User: The target is a response regulator from Ensifer, possibly a single domain of it.

Target sequence: MFVTEGRSVLVLEDEPIIALDLEELLAEAGFEIVQVFSACADAAAWLEANTPQLGILDPRVRDGFCTSIAQTLLERSVPFIVYSGQAPAPDDETSSVFSKGIFLTKPCRPDILLNAIATETLRTG

Starting nanobody: QVQLQESGGGLVQPGGSLRLSCAASGSISIVLRSGWYRQTPGNQRELVATIALFGKIDYADSLKGRFTISRENAENTVYLQMNSLKPEDTAIYYCKYVALYENGRKENYWGQGTQVTVSS

Where does the nanobody sit?

Expert: On target helices and loops that carry a hydrophobic patch (Ala29, Phe31, Leu114, Ile117, Ala118) and the charged Glu28, Arg109 and Asp111. Numbering is sequential along each chain, with no antibody scheme. Every structure and outcome here is computed, without experimental confirmation.

User: For binding, is the F54L/E102R mutant an improvement or a regression over the starting nanobody?

Expert: Neither; it is predicted to perform on par, so the start remains the current lead. In CDR2, Leu54 keeps the backbone hydrogen bonds to target Arg7 and Ala29 but trades Leu114 and Ile117 for Thr121 and Leu122. In CDR3, Arg102 turns a salt bridge with target Arg109 into packing between like charges.

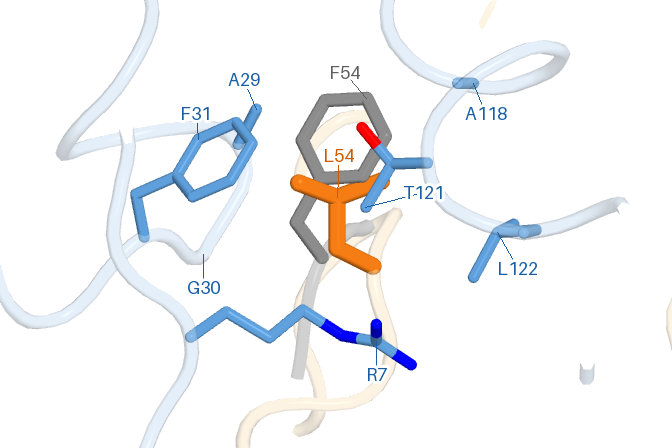
F54L, with the old side chain gray, the new one orange, and target residues including Arg7, Phe31 and Leu122 blue. In every panel, a dashed line is a polar contact in that particular model; only those that persist from model to model count as bonds in the text.

User: Does S34M/E102R/K106E give better affinity than the current lead has?

Expert: No, predicted affinity is about equal. Binder position 34 makes no lasting contact either way. The salt bridges from positions 102 and 106 disappear, but binder Arg33 forms one with target Glu28, which may compensate.

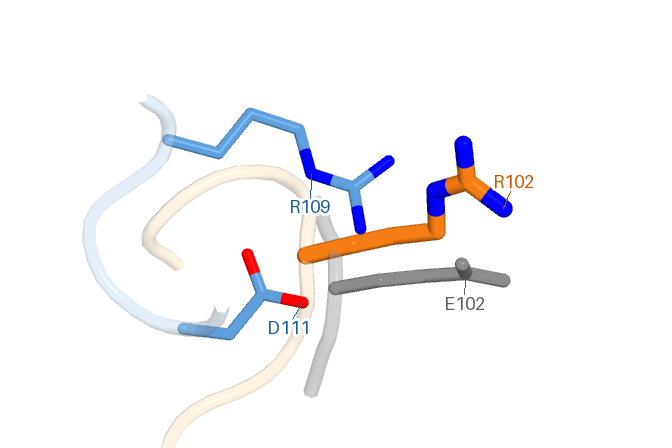
E102R beside target Arg109 and Asp111.

User: Tell me what K56R/K106N does to affinity.

Expert: It lowers predicted affinity. Binder Arg56 still lies against target Gly30 and Glu32 but loses the backbone hydrogen bond to Gly30, while neutral Asn106 gives up the salt bridge to target Glu28. Either loss could contribute.

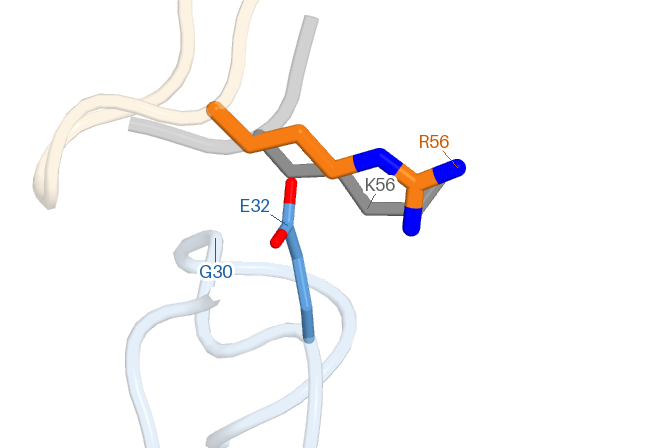
K56R with target Gly30 and Glu32.

User: Is F54Y/E102L predicted to strengthen or weaken binding?

Expert: To weaken it greatly. The nanobody has no reliable placement, so new contacts cannot explain the drop. Chemically, it brings a hydroxyl to the hydrophobic patch and loses the charge that pairs with target Arg109.

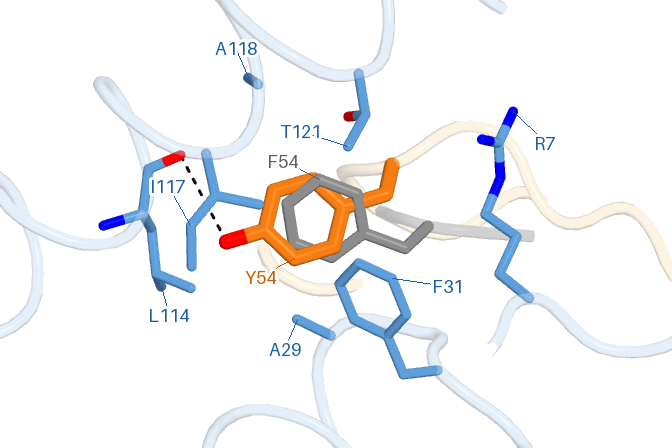
F54Y with target Phe31, Leu114 and Ile117.

User: Where does F54Y/E102Y stand relative to the current lead?

Expert: Behind it in predicted binding. Binder Tyr54 occupies the patch and hydrogen bonds to the backbone of target Leu114, but binder Lys56 loses its bond to target Gly30. Tyr102 rests against target Arg109 without a salt bridge. The new hydrogen bond apparently does not offset the costs.

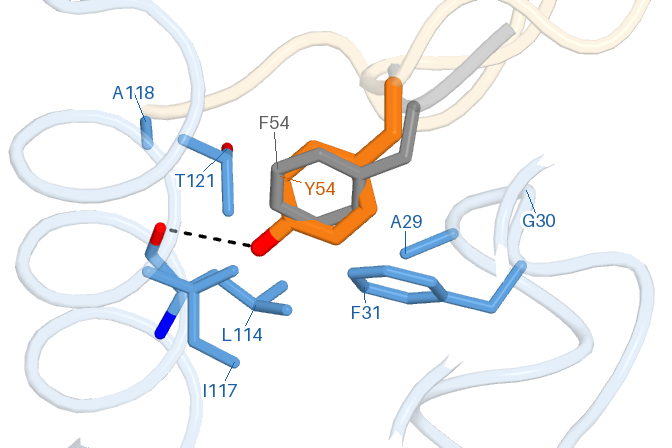
F54Y among target Ala29, Gly30, Leu114 and Ala118.

User: True or false: L53F/V98R makes this a weaker binder.

Expert: False, it is predicted to bind more strongly and becomes the current lead. Binder Phe53 keeps leucine's contact with target Leu114 and extends its packing to Ala29 and Ala118. Arg98 reaches target Glu28 for a salt bridge, where valine has no steady contact. Fuller packing and charge pairing may both help, though neither is tested alone.

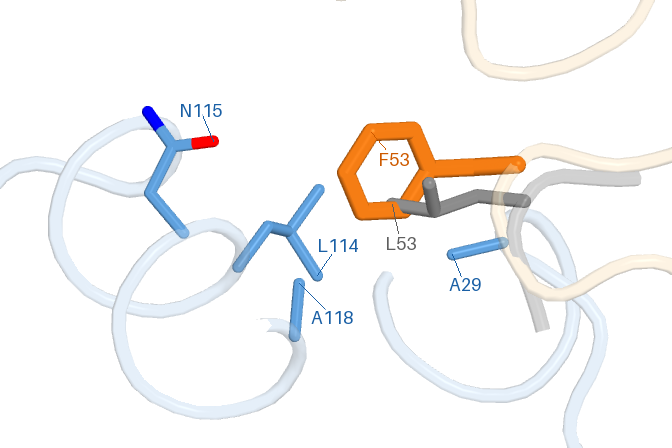
L53F with target Ala29, Leu114, Asn115 and Ala118.

User: Is F54W/K56Q/L100T an improvement or a regression over this lead?

Expert: A large predicted regression, with no dependable pose. Tryptophan may be too bulky for binder Phe54's place, and threonine offers less hydrophobic surface than Leu100 does to target Pro110. The part played by Gln56 is unclear.

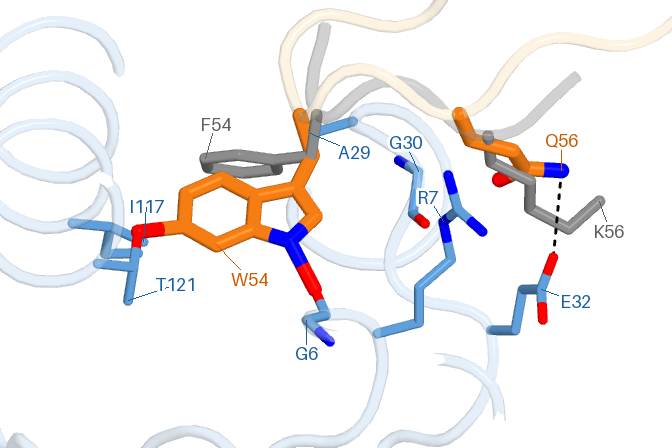
F54W/K56Q near target Arg7, Gly30, Glu32 and Ile117.

User: Does S29K/L100K/E102Q give better affinity?

Expert: No, far poorer predicted affinity. In CDR1, Lys29 exchanges serine's hydrogen bond to target Asp111 for a like charge near Arg109. Binder Lys100 still touches target Pro110, and Gln102 reduces the Arg109 salt bridge to a hydrogen bond. Added positive charge at these spots may be costly.

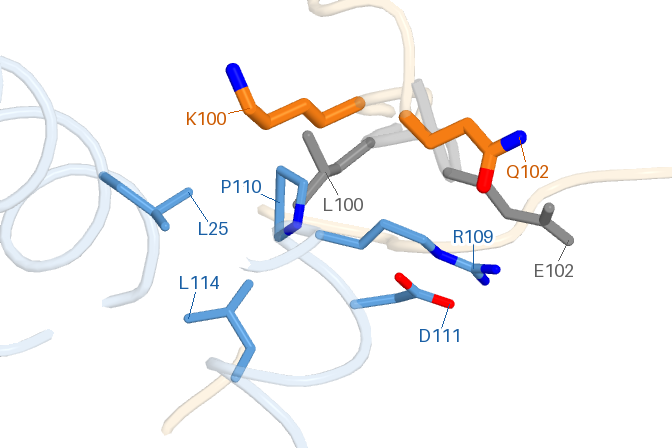
L100K/E102Q with target Leu25, Arg109 and Pro110.

User: What does L32I/F54V/R98N do to affinity?

Expert: It is expected to lower it. Binder Ile32 gains contact with target Leu114, but the short Val54 no longer reaches Leu114, Ile117 or Ala118, and Asn98 drops the salt bridge to target Glu28. These losses plausibly outweigh the gain.

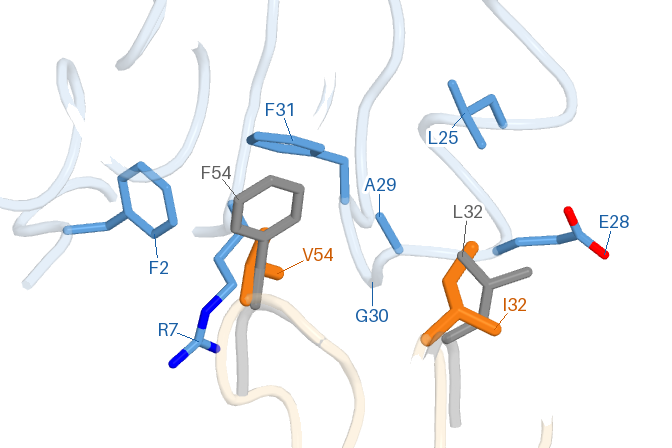
L32I/F54V with target Arg7, Glu28, Ala29 and Phe31.

User: Is F54Y/L100H predicted to strengthen or weaken binding?

Expert: To weaken it sharply. Both replacements add polarity at hydrophobic contacts, the target's patch and its Pro110. That is only a possible cause, since the pose is too uncertain to read.

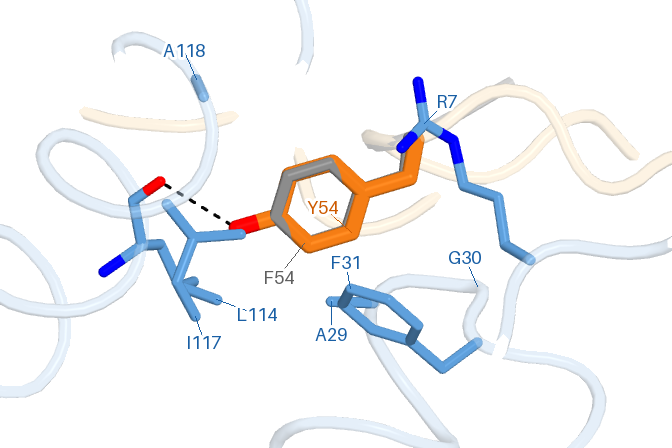
F54Y with target Arg7, Phe31 and Leu114.

User: Where does L32K/R33H/F54Y stand against the current lead?

Expert: Far behind in predicted binding, again without a settled placement. In the lead, binder Leu32 lies against target Glu28 and Ala29, while Arg33 only grazes the target. Charging position 32 or adding the hydroxyl at 54 might disturb packing.

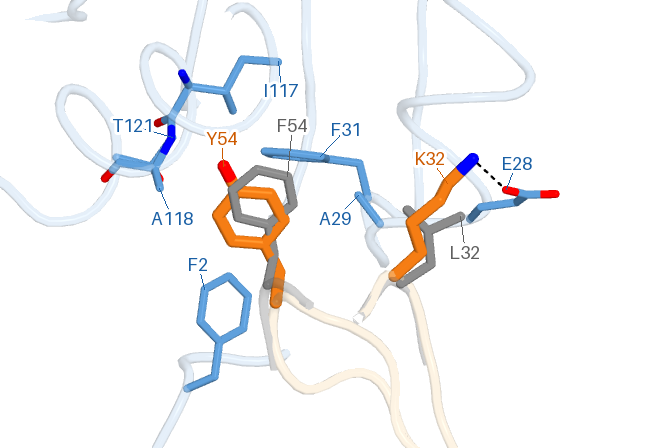
L32K/F54Y near target Glu28, Ala29 and Phe31.

User: True or false: E102R/G104S/K106E weakens binding.

Expert: True, as modelled. Binder Arg102 and Glu106 lose the salt bridges to target Arg109 and Glu28, while Ser104, like glycine, just brushes target Pro110. The same charge reversals are tolerated in the S34M mutant, so Ser104 or the different lead may matter.

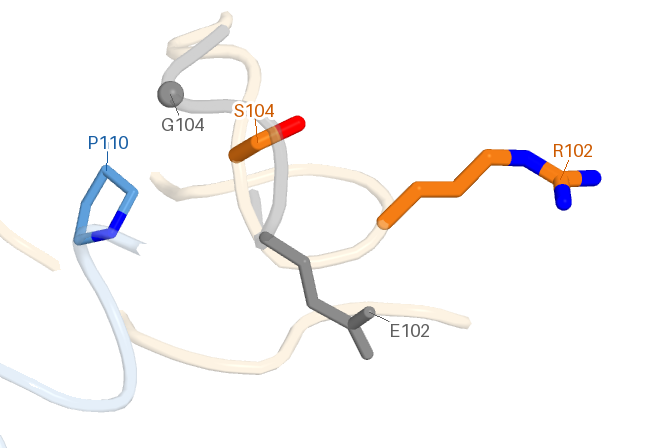
E102R/G104S near target Pro110, with the old binder overlaid on the new pose.

User: Is S29R/I30A/F54M an improvement or a regression?

Expert: Neither; computed binding is on par. Flexible Met54 keeps the backbone bonds and covers target Phe31, Ile117 and Leu122. Binder Arg29 touches target Asp111 without serine's hydrogen bond, Ala30 hardly reaches it, and Glu102 loses its salt bridge, all at little apparent net cost.

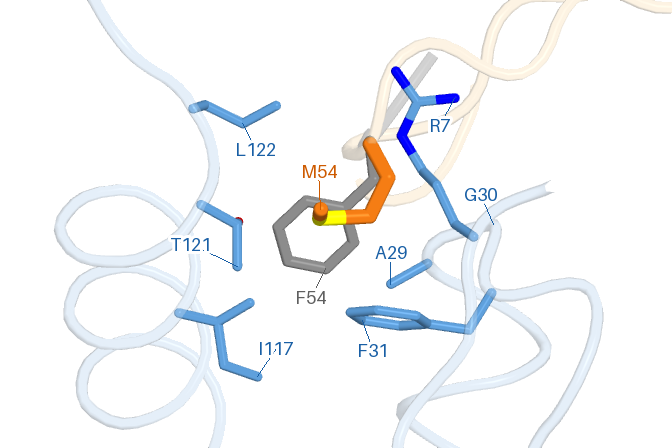
F54M with target Phe31, Ile117 and Leu122.

User: Does R33K/Y101F/E102R give better affinity?

Expert: Yes, better predicted affinity, making it the current lead. The contacts do not explain this well. Binder Lys33 and Phe101 have no lasting target contact, and Arg102 replaces a salt bridge with a like charge near target Arg109. Binder Ser29 and Leu100 gain packing against target Asp111, so the loops may settle differently.

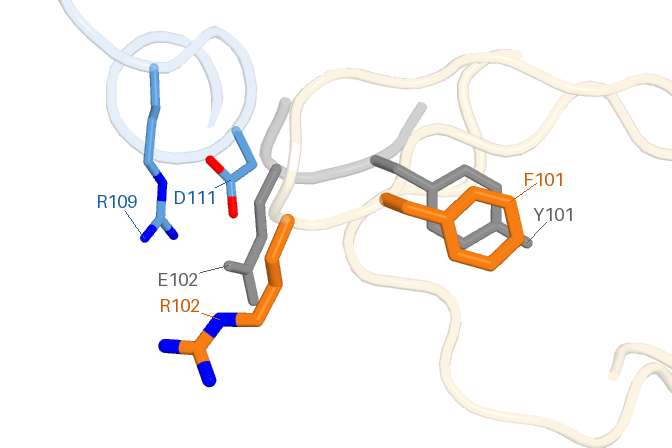
Y101F/E102R with target Arg109 and Asp111.

User: Tell me what S29G/I30A/F53D does to affinity.

Expert: It lowers predicted affinity steeply and leaves no trustworthy pose. Binder Asp53 puts a charge in place of a ring that covers target Ala29, Leu114 and Ala118, and burying a charge is usually expensive. The CDR1 replacements also trim side chains that hold target Asp111.

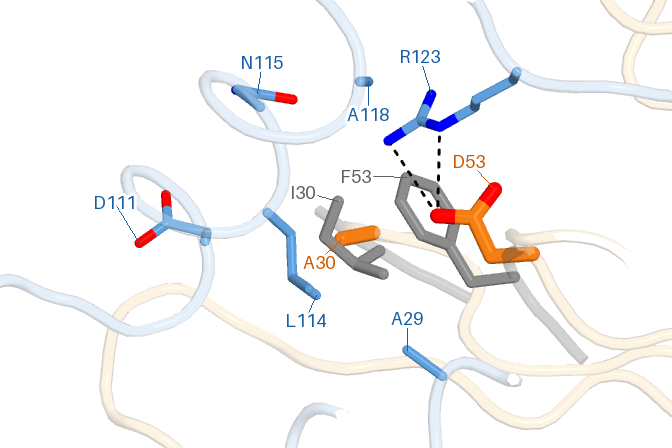
I30A/F53D near target Ala29, Asp111, Leu114 and Ala118.

User: Is A52M/F54V predicted to strengthen or weaken binding?

Expert: Neither; predicted binding stays about the same, and the lead is kept. Binder Val54 again gives up target Leu114, Ile117 and Ala118. Met52, however, lies against target Glu28, Ala29 and Gly30, which alanine only skims, and may make up the difference.

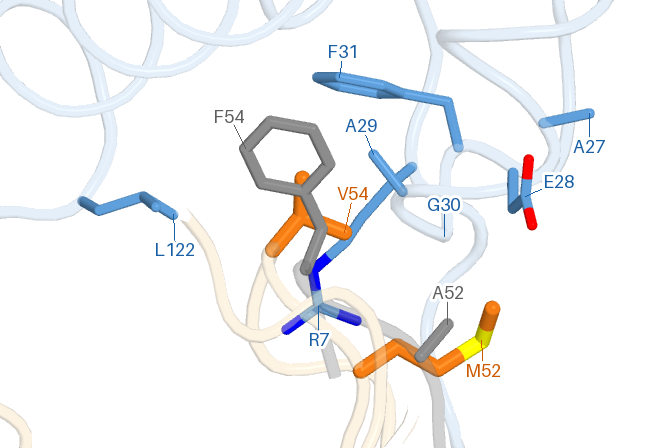
A52M/F54V with target Glu28, Ala29, Gly30 and Phe31.

User: Which design is best overall, and what does this target want?

Expert: The best carries R33K/L53F/V98R/Y101F/E102R. It is predicted to bind far better than the start, with a confidently modelled interface.

Final sequence: QVQLQESGGGLVQPGGSLRLSCAASGSISIVLKSGWYRQTPGNQRELVATIAFFGKIDYADSLKGRFTISRENAENTVYLQMNSLKPEDTAIYYCKYRALFRNGRKENYWGQGTQVTVSS

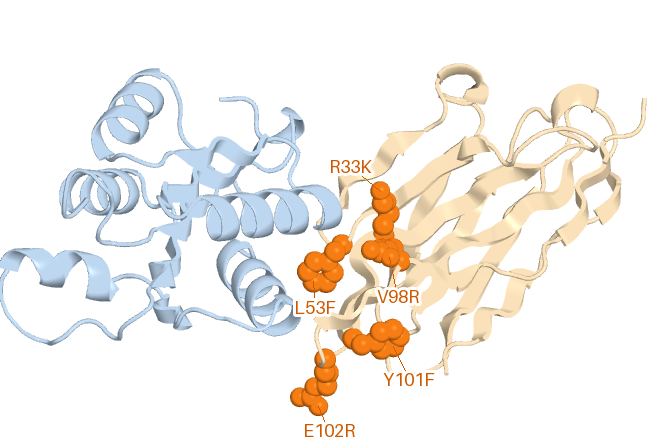
The final complex, with the target pale blue, the binder pale orange, and side chains that differ from the start as orange spheres.

The predictions favor hydrophobic side chains at binder positions 53 and 54, covering the target's patch while their backbone bonds to Ala29 and Arg7. Phenylalanine suits both. At 54, leucine, methionine and, alongside Met52, valine appear in mutants that hold level.

Around this core, they favor binder Arg98 and Lys106 pairing with target Glu28, and Leu32 resting against it. Binder Ser29 and Ile30 meet target Asp111, though both can be replaced, and Leu100 covers target Pro110. A salt bridge from binder position 102 is dispensable.

They disfavor tyrosine or tryptophan at 54, aspartate at 53, and polar or charged replacements for Leu100. Every mutant combines replacements, so these preferences for single positions remain inferences.